Substitutions in an antibody Fv against a Xanthomonas DUF1311 protein

The target is a DUF1311 domain-containing protein from Xanthomonas.

Target sequence: MRARRDIALAVLLTPPGLAEAACTIPAEVDPEHHAGFCALPQEIRAFVARQDVCTHFAGEEPYAAARRRELETAMAKYCDGNEATWATLRAKYRQNPLRDAWLDRYGEDAGLDVP

Starting Fv, with heavy (H:) and light (L:) chains each numbered sequentially: VH: EVQLVQSGPELKKPGASVKVSCKASGYNFAFSLINWVRQAPGQGLEWMGWIEVFESKPTYADDFKGRFVFSLDTSVSTAYLQISSLKAEDTAVYYCERFNTPPNWGQGTLVTVSS VL: DIQVTQSPSSLSASVGDRVTITCITSTDVEDWLNWYQQKPGKVPKLLISGGSTLQPGVPSRFSGSGSGTDFTLTISSLQPEDVATYYCLQGEKFPFTFGQGTKVEIK

Co-folded model of the target and the binder:
């Protein structure tokens, strides 16, 4: 009935739900990218959310001239600098097999891989 | 399937307020552009403005700046139109419309203002 | 505001007739003009976008033409289900403005 058992009892008394609040997948993240998202480092999660917004606005076909102008502003806001950040992330995580594999699949899906 | 379901008809007195809801389903609401269109009885269509959901950015036609407020509750995928200080000339059917290819229309909400 | 003048305000035609509806804008809107159909008691439906682009599921008897200030919606062979009010909408400059509508009926 030692410190080891008392520590184990304290762990058993911790509500399981307290740890689940660590990751809420942002609504802008495409469902195709949800698998494994919450296991990613925060900097990758932030990039994916930003890039998915960029991809959405770049793919919208405007039916009004004022909307076209809004989309140009939105694409500048959410797309500018993404290629450089992507290159940095790919280099940073190249030696992490799980992260590199996830990024490789994402880059292919998002059209980020440069020949 | 994509649906926009609007709240039911409203009967109001002059000077009151009304809030029309437009609940979206079947697509990612975070990237919606929602138009509001008015049609007085026996009259043509009138564009009131739109709201871009992701940035919560409303744009109003000049005649609708002031008493008309577009808002959102993204947790329930719903757009709202609030009209304050109701006047008899506000009697109309109010449509929400998702700007898309093809667009999706709500069924319309009749607001009747009479003393 | 860009004024959009739609003509005629109403028309009556026989099944099989060619029907034309025009919209004239007070300033150049390039090709930012849409055409909508509203059947009695129904919500509006987009037929044509960008002056001439036919929307999915719209019968090929509908066509749009024009640019700048003069636009035309054509129904090549009027059908009974085409009874509706037709509206154009300019989308070049705020506020976006509808034409007053053209009511189409069968004789």
């Amino acid at each position: 009935m030692r410190a080891r058992r008392d520590i184990a009892l304290a762990v058993l008394l911790t509500p399981p739900g307290l740890a689940e609040a660590a990751c809420t997948i942002p609504a802008e993240v495409d469902p195709e990218h949800h698998a494994g998202f919450c296991a990613l480092p925060q900097e990758i999660r932030a990039f994916v959310a930003r890039q998915d917004v960029c991809t959405h606005f770049a793919g919208e076909e405007p039916y009004a001239a004022a909307r076209r102008r809004e989309l140009e502003t939105a694409m500048a806001k959410y797309c500018d600098g993404n290629e450089a950040t992507w290159a940095t992330l790919r280099a940073k995580y190249r030696q992490n097999p799980l992260r590199d594999a996830w990024l490789d699949r994402y880059g292919e899906d998002a059209g980020l891989d440069v020949p | 399937e994509v649906q926009l379901v609007q709240s039911g008809p409203e009967l109001k007195k002059p000077g009151a307020s009304v809030k029309v809801s437009c609940k979206a389903s079947g697509y990612n609401f975070a990237f919606s552009l929602i138009n509001w269109v008015r049609q007085a009885p026996g009259q043509g269509l009138e564009w009131m403005g739109w709201i871009e959901v992701f940035e919560s950015k409303p744009t109003y036609a000049d005649d609708f700046k002031g008493r008309f407020v577009f808002s959102l509750d993204t947790s329930v995928s719903t757009a709202y139109l609030q009209i304050s200080s109701l006047k008899a000339e506000d009697t109309a059917v109010y449509y929400c419309e998702r700007f898309n290819t093809p667009p999706n229309w709500g069924q319309g909400t009749l607001v009747t203002v009479s003393s | 505001d860009i004024q959009v003048t739609q003509s005629p305000s109403s028309l009556s035609a026989s099944v099989g007739d060619r029907v034309t509806i025009t919209c004239i804008t007070s300033t150049d809107v390039e090709d930012w003009l849409n055409w909508y159909q509203q059947k009695p008691g129904k919500v509006p439906k987009l037929l044509i976008s960008g002056g001439s682009t036919l929307q999915p599921g719209v019968p090929s008897r509908f066509s749009g033409s024009g640019s700048g200030t003069d636009f035309t919606l054509t129904i090549s062979s009027l059908q009974p289900e085409d009874v509706a009010t037709y509206y154009c909408l300019q989308g070049e400059k705020f506020p976006f403005t509808f034409g007053q509508g053209t009511k189409v009926e069968i004789k």

All structures and binding outcomes here are computer predictions, not measurements.

Q: True or false: H:E52->L, in CDR-H2, weakens predicted binding to the target?

A: True, predicted binding is weaker, and the starting design remains the incumbent. The glutamate grazes target F57 and R67, while leucine grazes target R67 and E70, charged residues with which its side chain cannot hydrogen bond. Nearby, H:E55 loses its salt bridge to target K77 and its hold on target Y78.

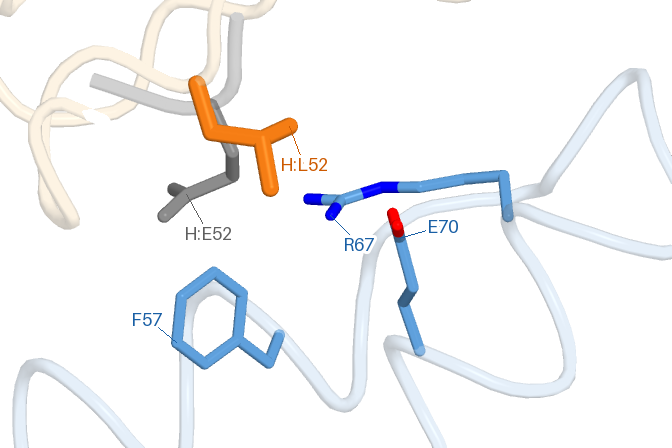
H:E52->L beside target F57, R67 and E70, with the old side chain gray, the new one orange and target residues blue. Each close-up shows one of several predicted models, with close polar atoms joined by dashes; a bond that most other predictions lack is treated as absent in the text.

Q: Does H:E52->N damage modelled binding?

A: It doesn't; modelled binding improves, and this candidate becomes the incumbent. Asparagine forms a hydrogen bond to target E70 that glutamate lacks, and H:F31 gains contact with target F57. The H:E55 salt bridge disappears here too, so its loss alone cannot explain the leucine result. A neutral hydrogen-bond donor probably suits the acidic neighbour better than another acid or a hydrocarbon.

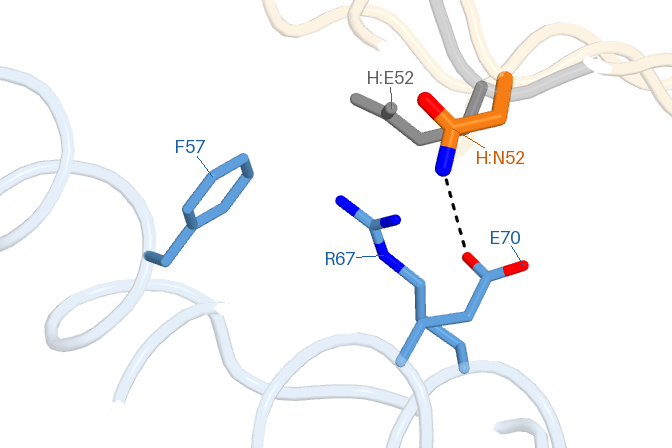
H:E52->N with target F57, R67 and E70.

Q: Does H:N100->D, in CDR-H3, leave predicted affinity intact?

A: Yes, predicted affinity is about the same, and the incumbent stays. Either residue bonds to target Y63 through its own backbone. Aspartate adds contact with target E60 but brings two negative charges together, and these effects may cancel.

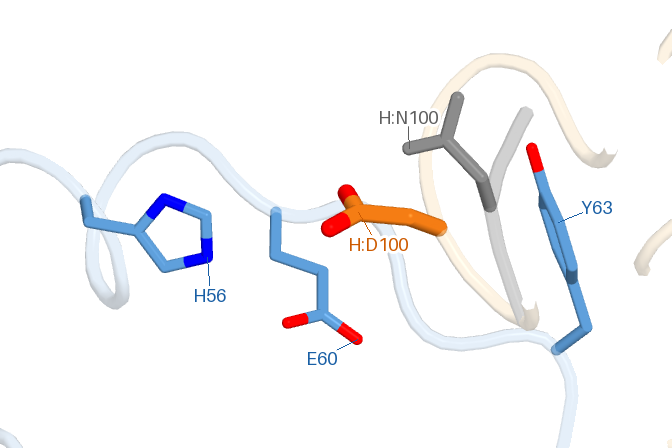
H:N100->D with target H56, E60 and Y63.

Q: At a best estimate, does L:G91->A, in CDR-L3, strengthen, weaken or preserve binding?

A: It strengthens binding, by this prediction, and is carried forward. The backbone hydrogen bond to target A65 survives, and the added methyl group rests against target A64. It seems to fill a small space beside the target loop without disturbing the backbone pairing.

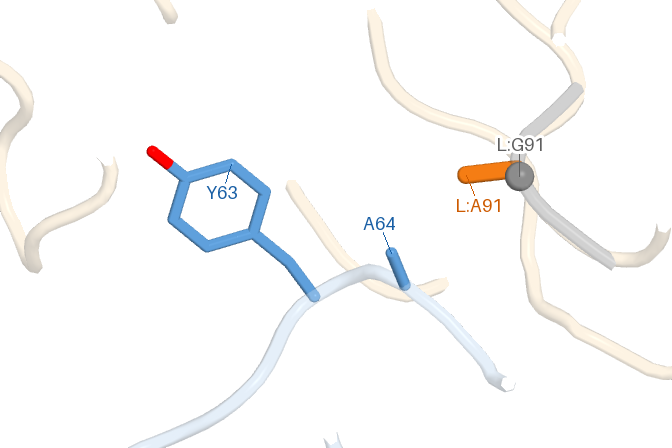
L:G91->A with target Y63 and A64.

Q: How does L:E92->D, in CDR-L3, affect the computed favourability of binding?

A: Computed favourability is essentially unaffected, so the incumbent stands. Both acids only brush target A65 and R69, so shortening the side chain probably has little to disrupt.

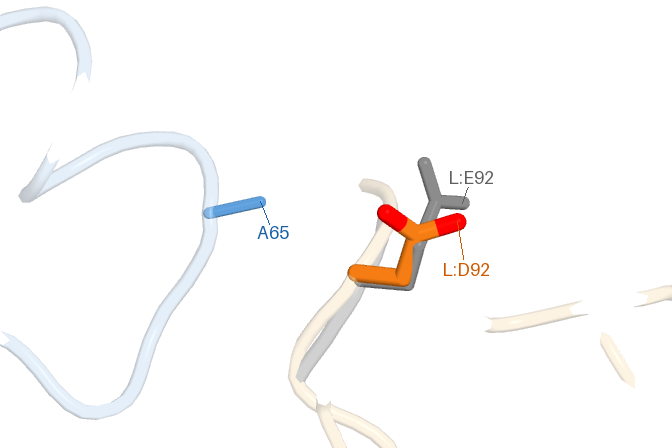
L:E92->D with target A65.

Q: True or false: H:F31->N, in CDR-H1, makes the Fv a weaker predicted binder?

A: True, it is predicted to bind more weakly and is set aside. Phenylalanine lies against target E28 and the helix residues V53, H56 and F57. Asparagine keeps target E28 and H56, with a backbone hydrogen bond to the latter, but gives up V53 and F57. New hydrogen bonds from H:N28 to target E28 and D30 apparently cannot repay the lost hydrophobic contact.

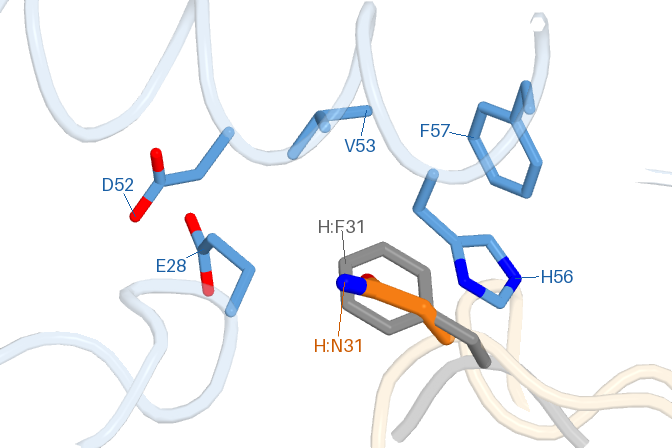
H:F31->N with target E28, D52, V53, H56 and F57.

Q: Is L:F96->L, in CDR-L3, expected to damage binding?

A: It isn't; predicted binding is stable, and the incumbent is kept. Leucine hardly reaches target A64, which the ring contacts well. Elsewhere, H:N35 gains a hydrogen bond to target Y63 while H:N52 loses its bond to target E70, among other shifts that may balance out.

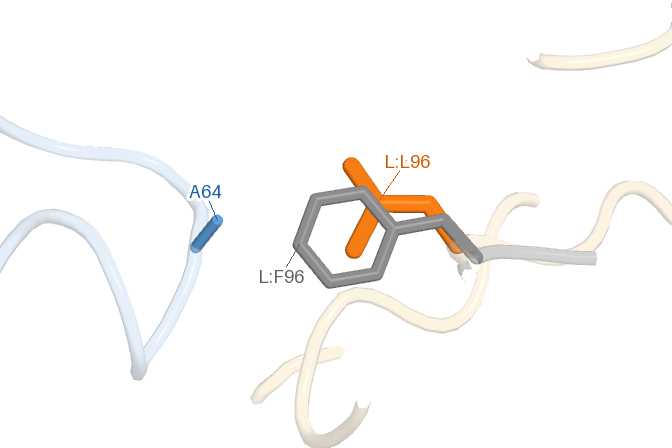
L:F96->L with target A64.

Q: Does L:A91->K leave modelled affinity intact?

A: No, modelled affinity drops sharply, and alanine stays. Lysine retains the contacts with target A64 and A65 and even bonds to the backbone of target Y63. However, H:W50 loses target A64 and A66, and H:N52 loses target E70. A site that welcomes a methyl group may be unable to house a long, charged side chain without upsetting the heavy chain's fit.

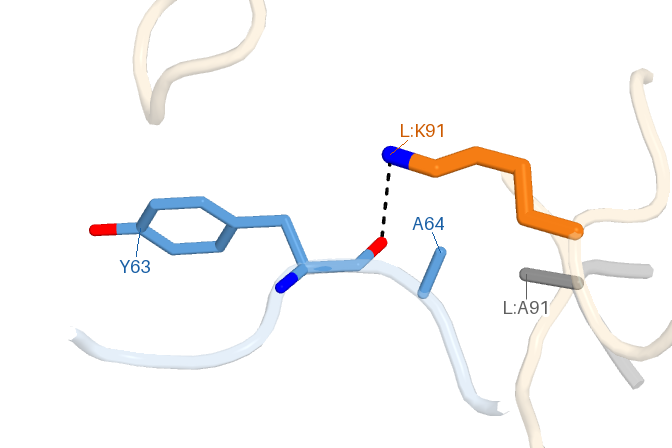
L:A91->K with target Y63 and A64.

Q: Would you estimate that L:F96->R strengthens, weakens or preserves binding?

A: It weakens binding greatly, by this prediction, and is not kept. Arginine only skims target A64, and L:F94 loses contact with target A66. Leucine loosens the same A64 contact harmlessly, so the likelier problem is a charge placed against the target's nonpolar alanines.

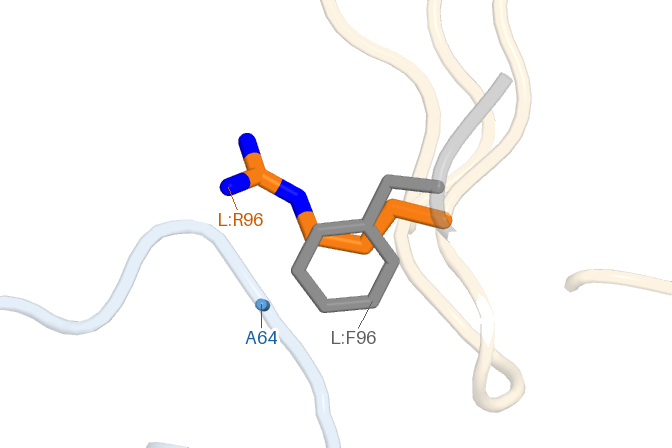
L:F96->R with target A64.

Q: How is the thermodynamic favourability of binding affected by H:T101->P, in CDR-H3?

A: It is predicted to go up, making this candidate the incumbent. Threonine's hydrogen bond to the backbone of target E61 gives way to a ring nestled against target E60, E61 and Y63. H:N100 gains a hydrogen bond to target E60, although H:F99 loses target P62, A64 and R67. Proline may both fit the surface and stiffen CDR-H3 in a useful shape.

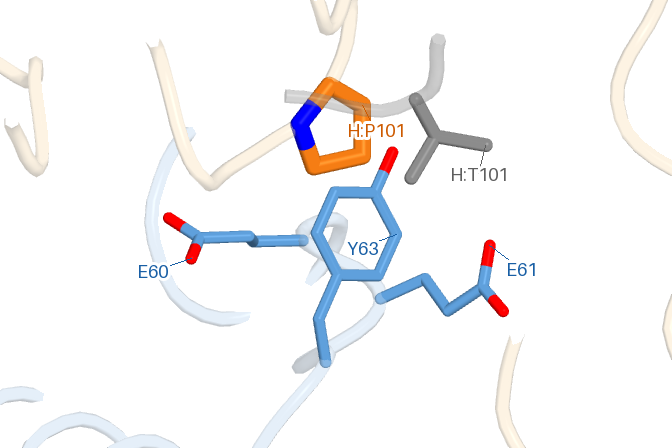
H:T101->P with target E60, E61 and Y63, the old binder laid onto the new pose.

Q: True or false: H:L33->P, in CDR-H1, weakens computed binding?

A: True, computed binding weakens, so leucine remains. Both residues contact target R67, but H:W50 loses target A66 and H:P101 loses target E60. Proline's constrained backbone may shift the surrounding loops, at a cost that a new backbone bond from H:F31 to target R67 does not cover.

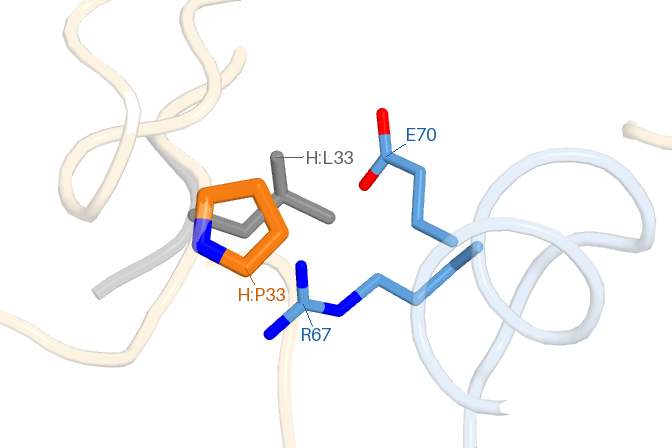
H:L33->P with target R67 and E70.

Q: Does H:F54->D, in CDR-H2, damage predicted binding?

A: It does; predicted binding suffers, and the incumbent holds. Phenylalanine covers a hydrophobic patch formed by target V53, F57 and Y78, of which aspartate reaches only F57. A short acid that prefers water is probably a poor partner for this surface.

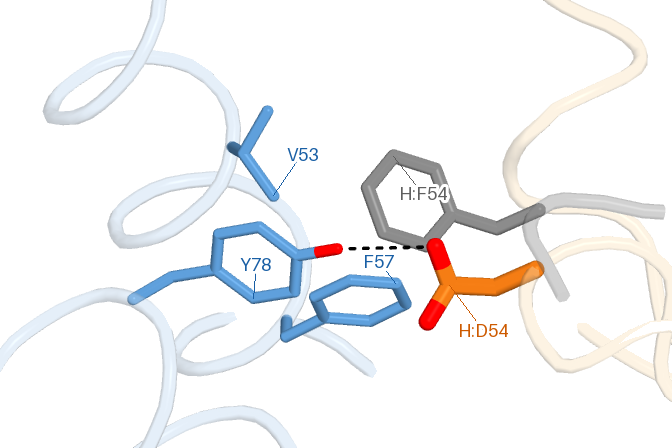
H:F54->D with target V53, F57 and Y78.

Q: Does L:W32->Y, in CDR-L1, leave expected affinity intact?

A: Yes, expected affinity is intact, though the incumbent keeps tryptophan. Its broad ring spans target P62, Y63, A64, A65 and R68. Tyrosine still rests on the alanines and makes a hydrogen bond to target R68, which may compensate for its smaller footprint.

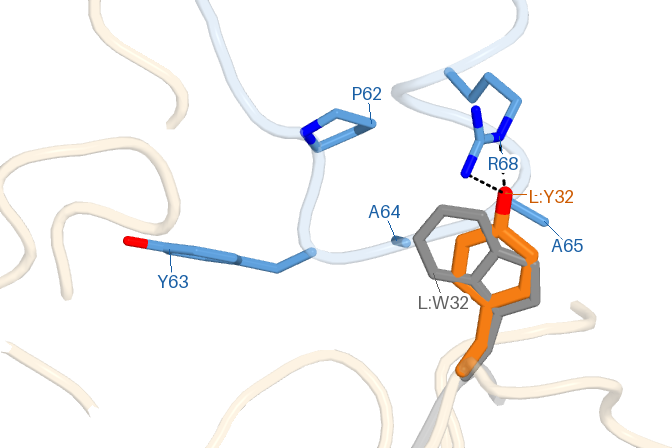
L:W32->Y with target P62, Y63, A64, A65 and R68.

Q: Is the framework substitution L:S49->T likely to strengthen, weaken or preserve binding?

A: It preserves binding, by this prediction, and the incumbent is unchanged. Both residues hydrogen bond to target E61 and sit against target Y63. The extra methyl group finds no new partner.

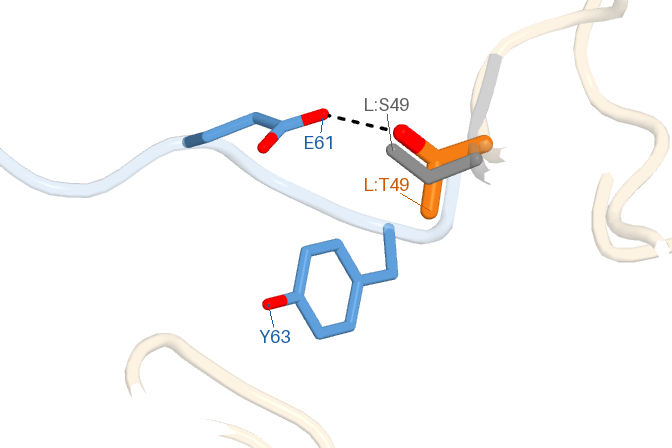
L:S49->T with target E61 and Y63.

Q: What does H:P103->I, in CDR-H3, do to the modelled favourability of binding?

A: Modelled favourability hardly moves, and proline stays. Either nonpolar side chain lies against target Y63. H:P101 loses contact with target E60 and E61, at no evident cost.

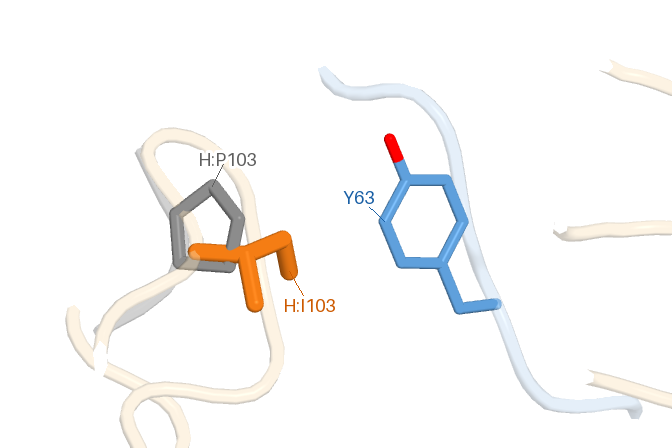
H:P103->I with target Y63.

Q: True or false: L:Q55->L, in CDR-L2, makes the Fv a weaker predicted binder?

A: False; predicted binding barely shifts, and the incumbent remains. Glutamine's hydrogen bond to target Y63 is replaced by a glancing contact. That bond also vanishes harmlessly with L:W32->Y and with L:S49->T, suggesting it contributes little.

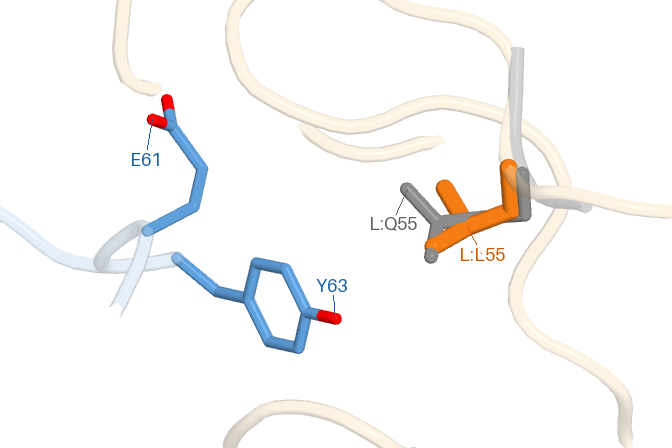
L:Q55->L with target E61 and Y63.

Q: Does H:F99->R, in CDR-H3, damage computed binding?

A: It does; computed binding suffers, and the candidate is dropped. Both side chains meet target Y63, and the only contact lost is the packing of H:N100 against target E60. The contacts explain little here, though partly burying a charge could be costly.

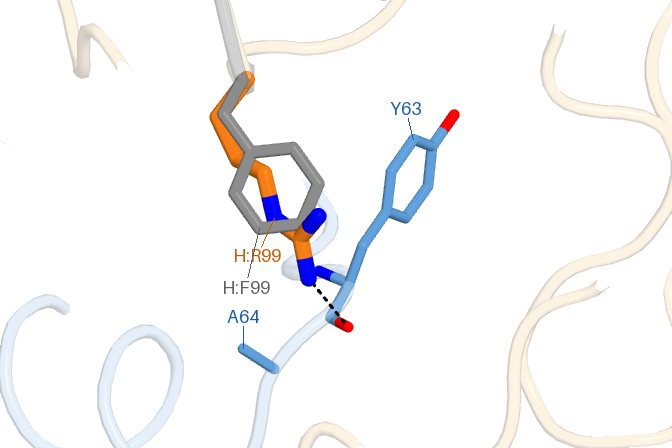
H:F99->R with target Y63 and A64.

The best design overall carries H:E52->N/H:T101->P/L:G91->A. It is predicted to bind far better than the starting Fv, and its interface is modelled with confidence.

Final sequence: VH: EVQLVQSGPELKKPGASVKVSCKASGYNFAFSLINWVRQAPGQGLEWMGWINVFESKPTYADDFKGRFVFSLDTSVSTAYLQISSLKAEDTAVYYCERFNPPPNWGQGTLVTVSS VL: DIQVTQSPSSLSASVGDRVTITCITSTDVEDWLNWYQQKPGKVPKLLISGGSTLQPGVPSRFSGSGSGTDFTLTISSLQPEDVATYYCLQAEKFPFTFGQGTKVEIK

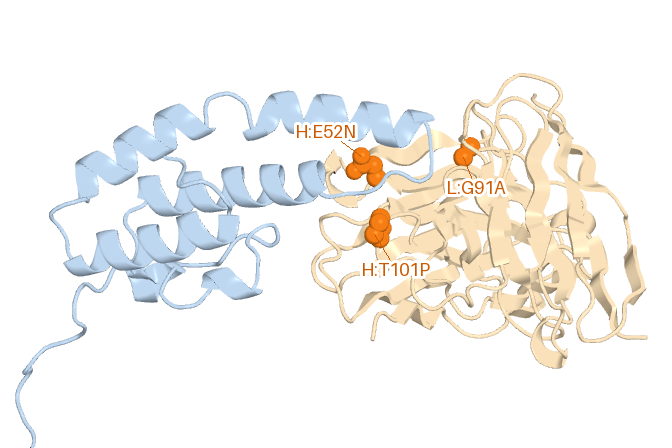
The final complex, with the target pale blue, the binder pale orange and side chains that differ from the start as orange spheres.

The predictions favour a binder that fits closely around the target stretch from E60 to R68, especially Y63 and A64. That means proline at H:101, alanine at L:91 with its backbone bond to target A65, aromatic rings at H:99 and L:32, and nonpolar side chains at L:96 and H:103. They also favour phenylalanines at H:31 and H:54 over target V53 and F57, and a small neutral hydrogen-bond donor at H:52 near target E70.

The changes tried at H:100, L:49, L:55 and L:92 make little predicted difference. Those to avoid, by these predictions, are long, positively charged side chains at L:91, L:96 and H:99, even though the target has acidic residues nearby, along with small polar residues at H:31 and H:54, leucine at H:52 and proline at H:33.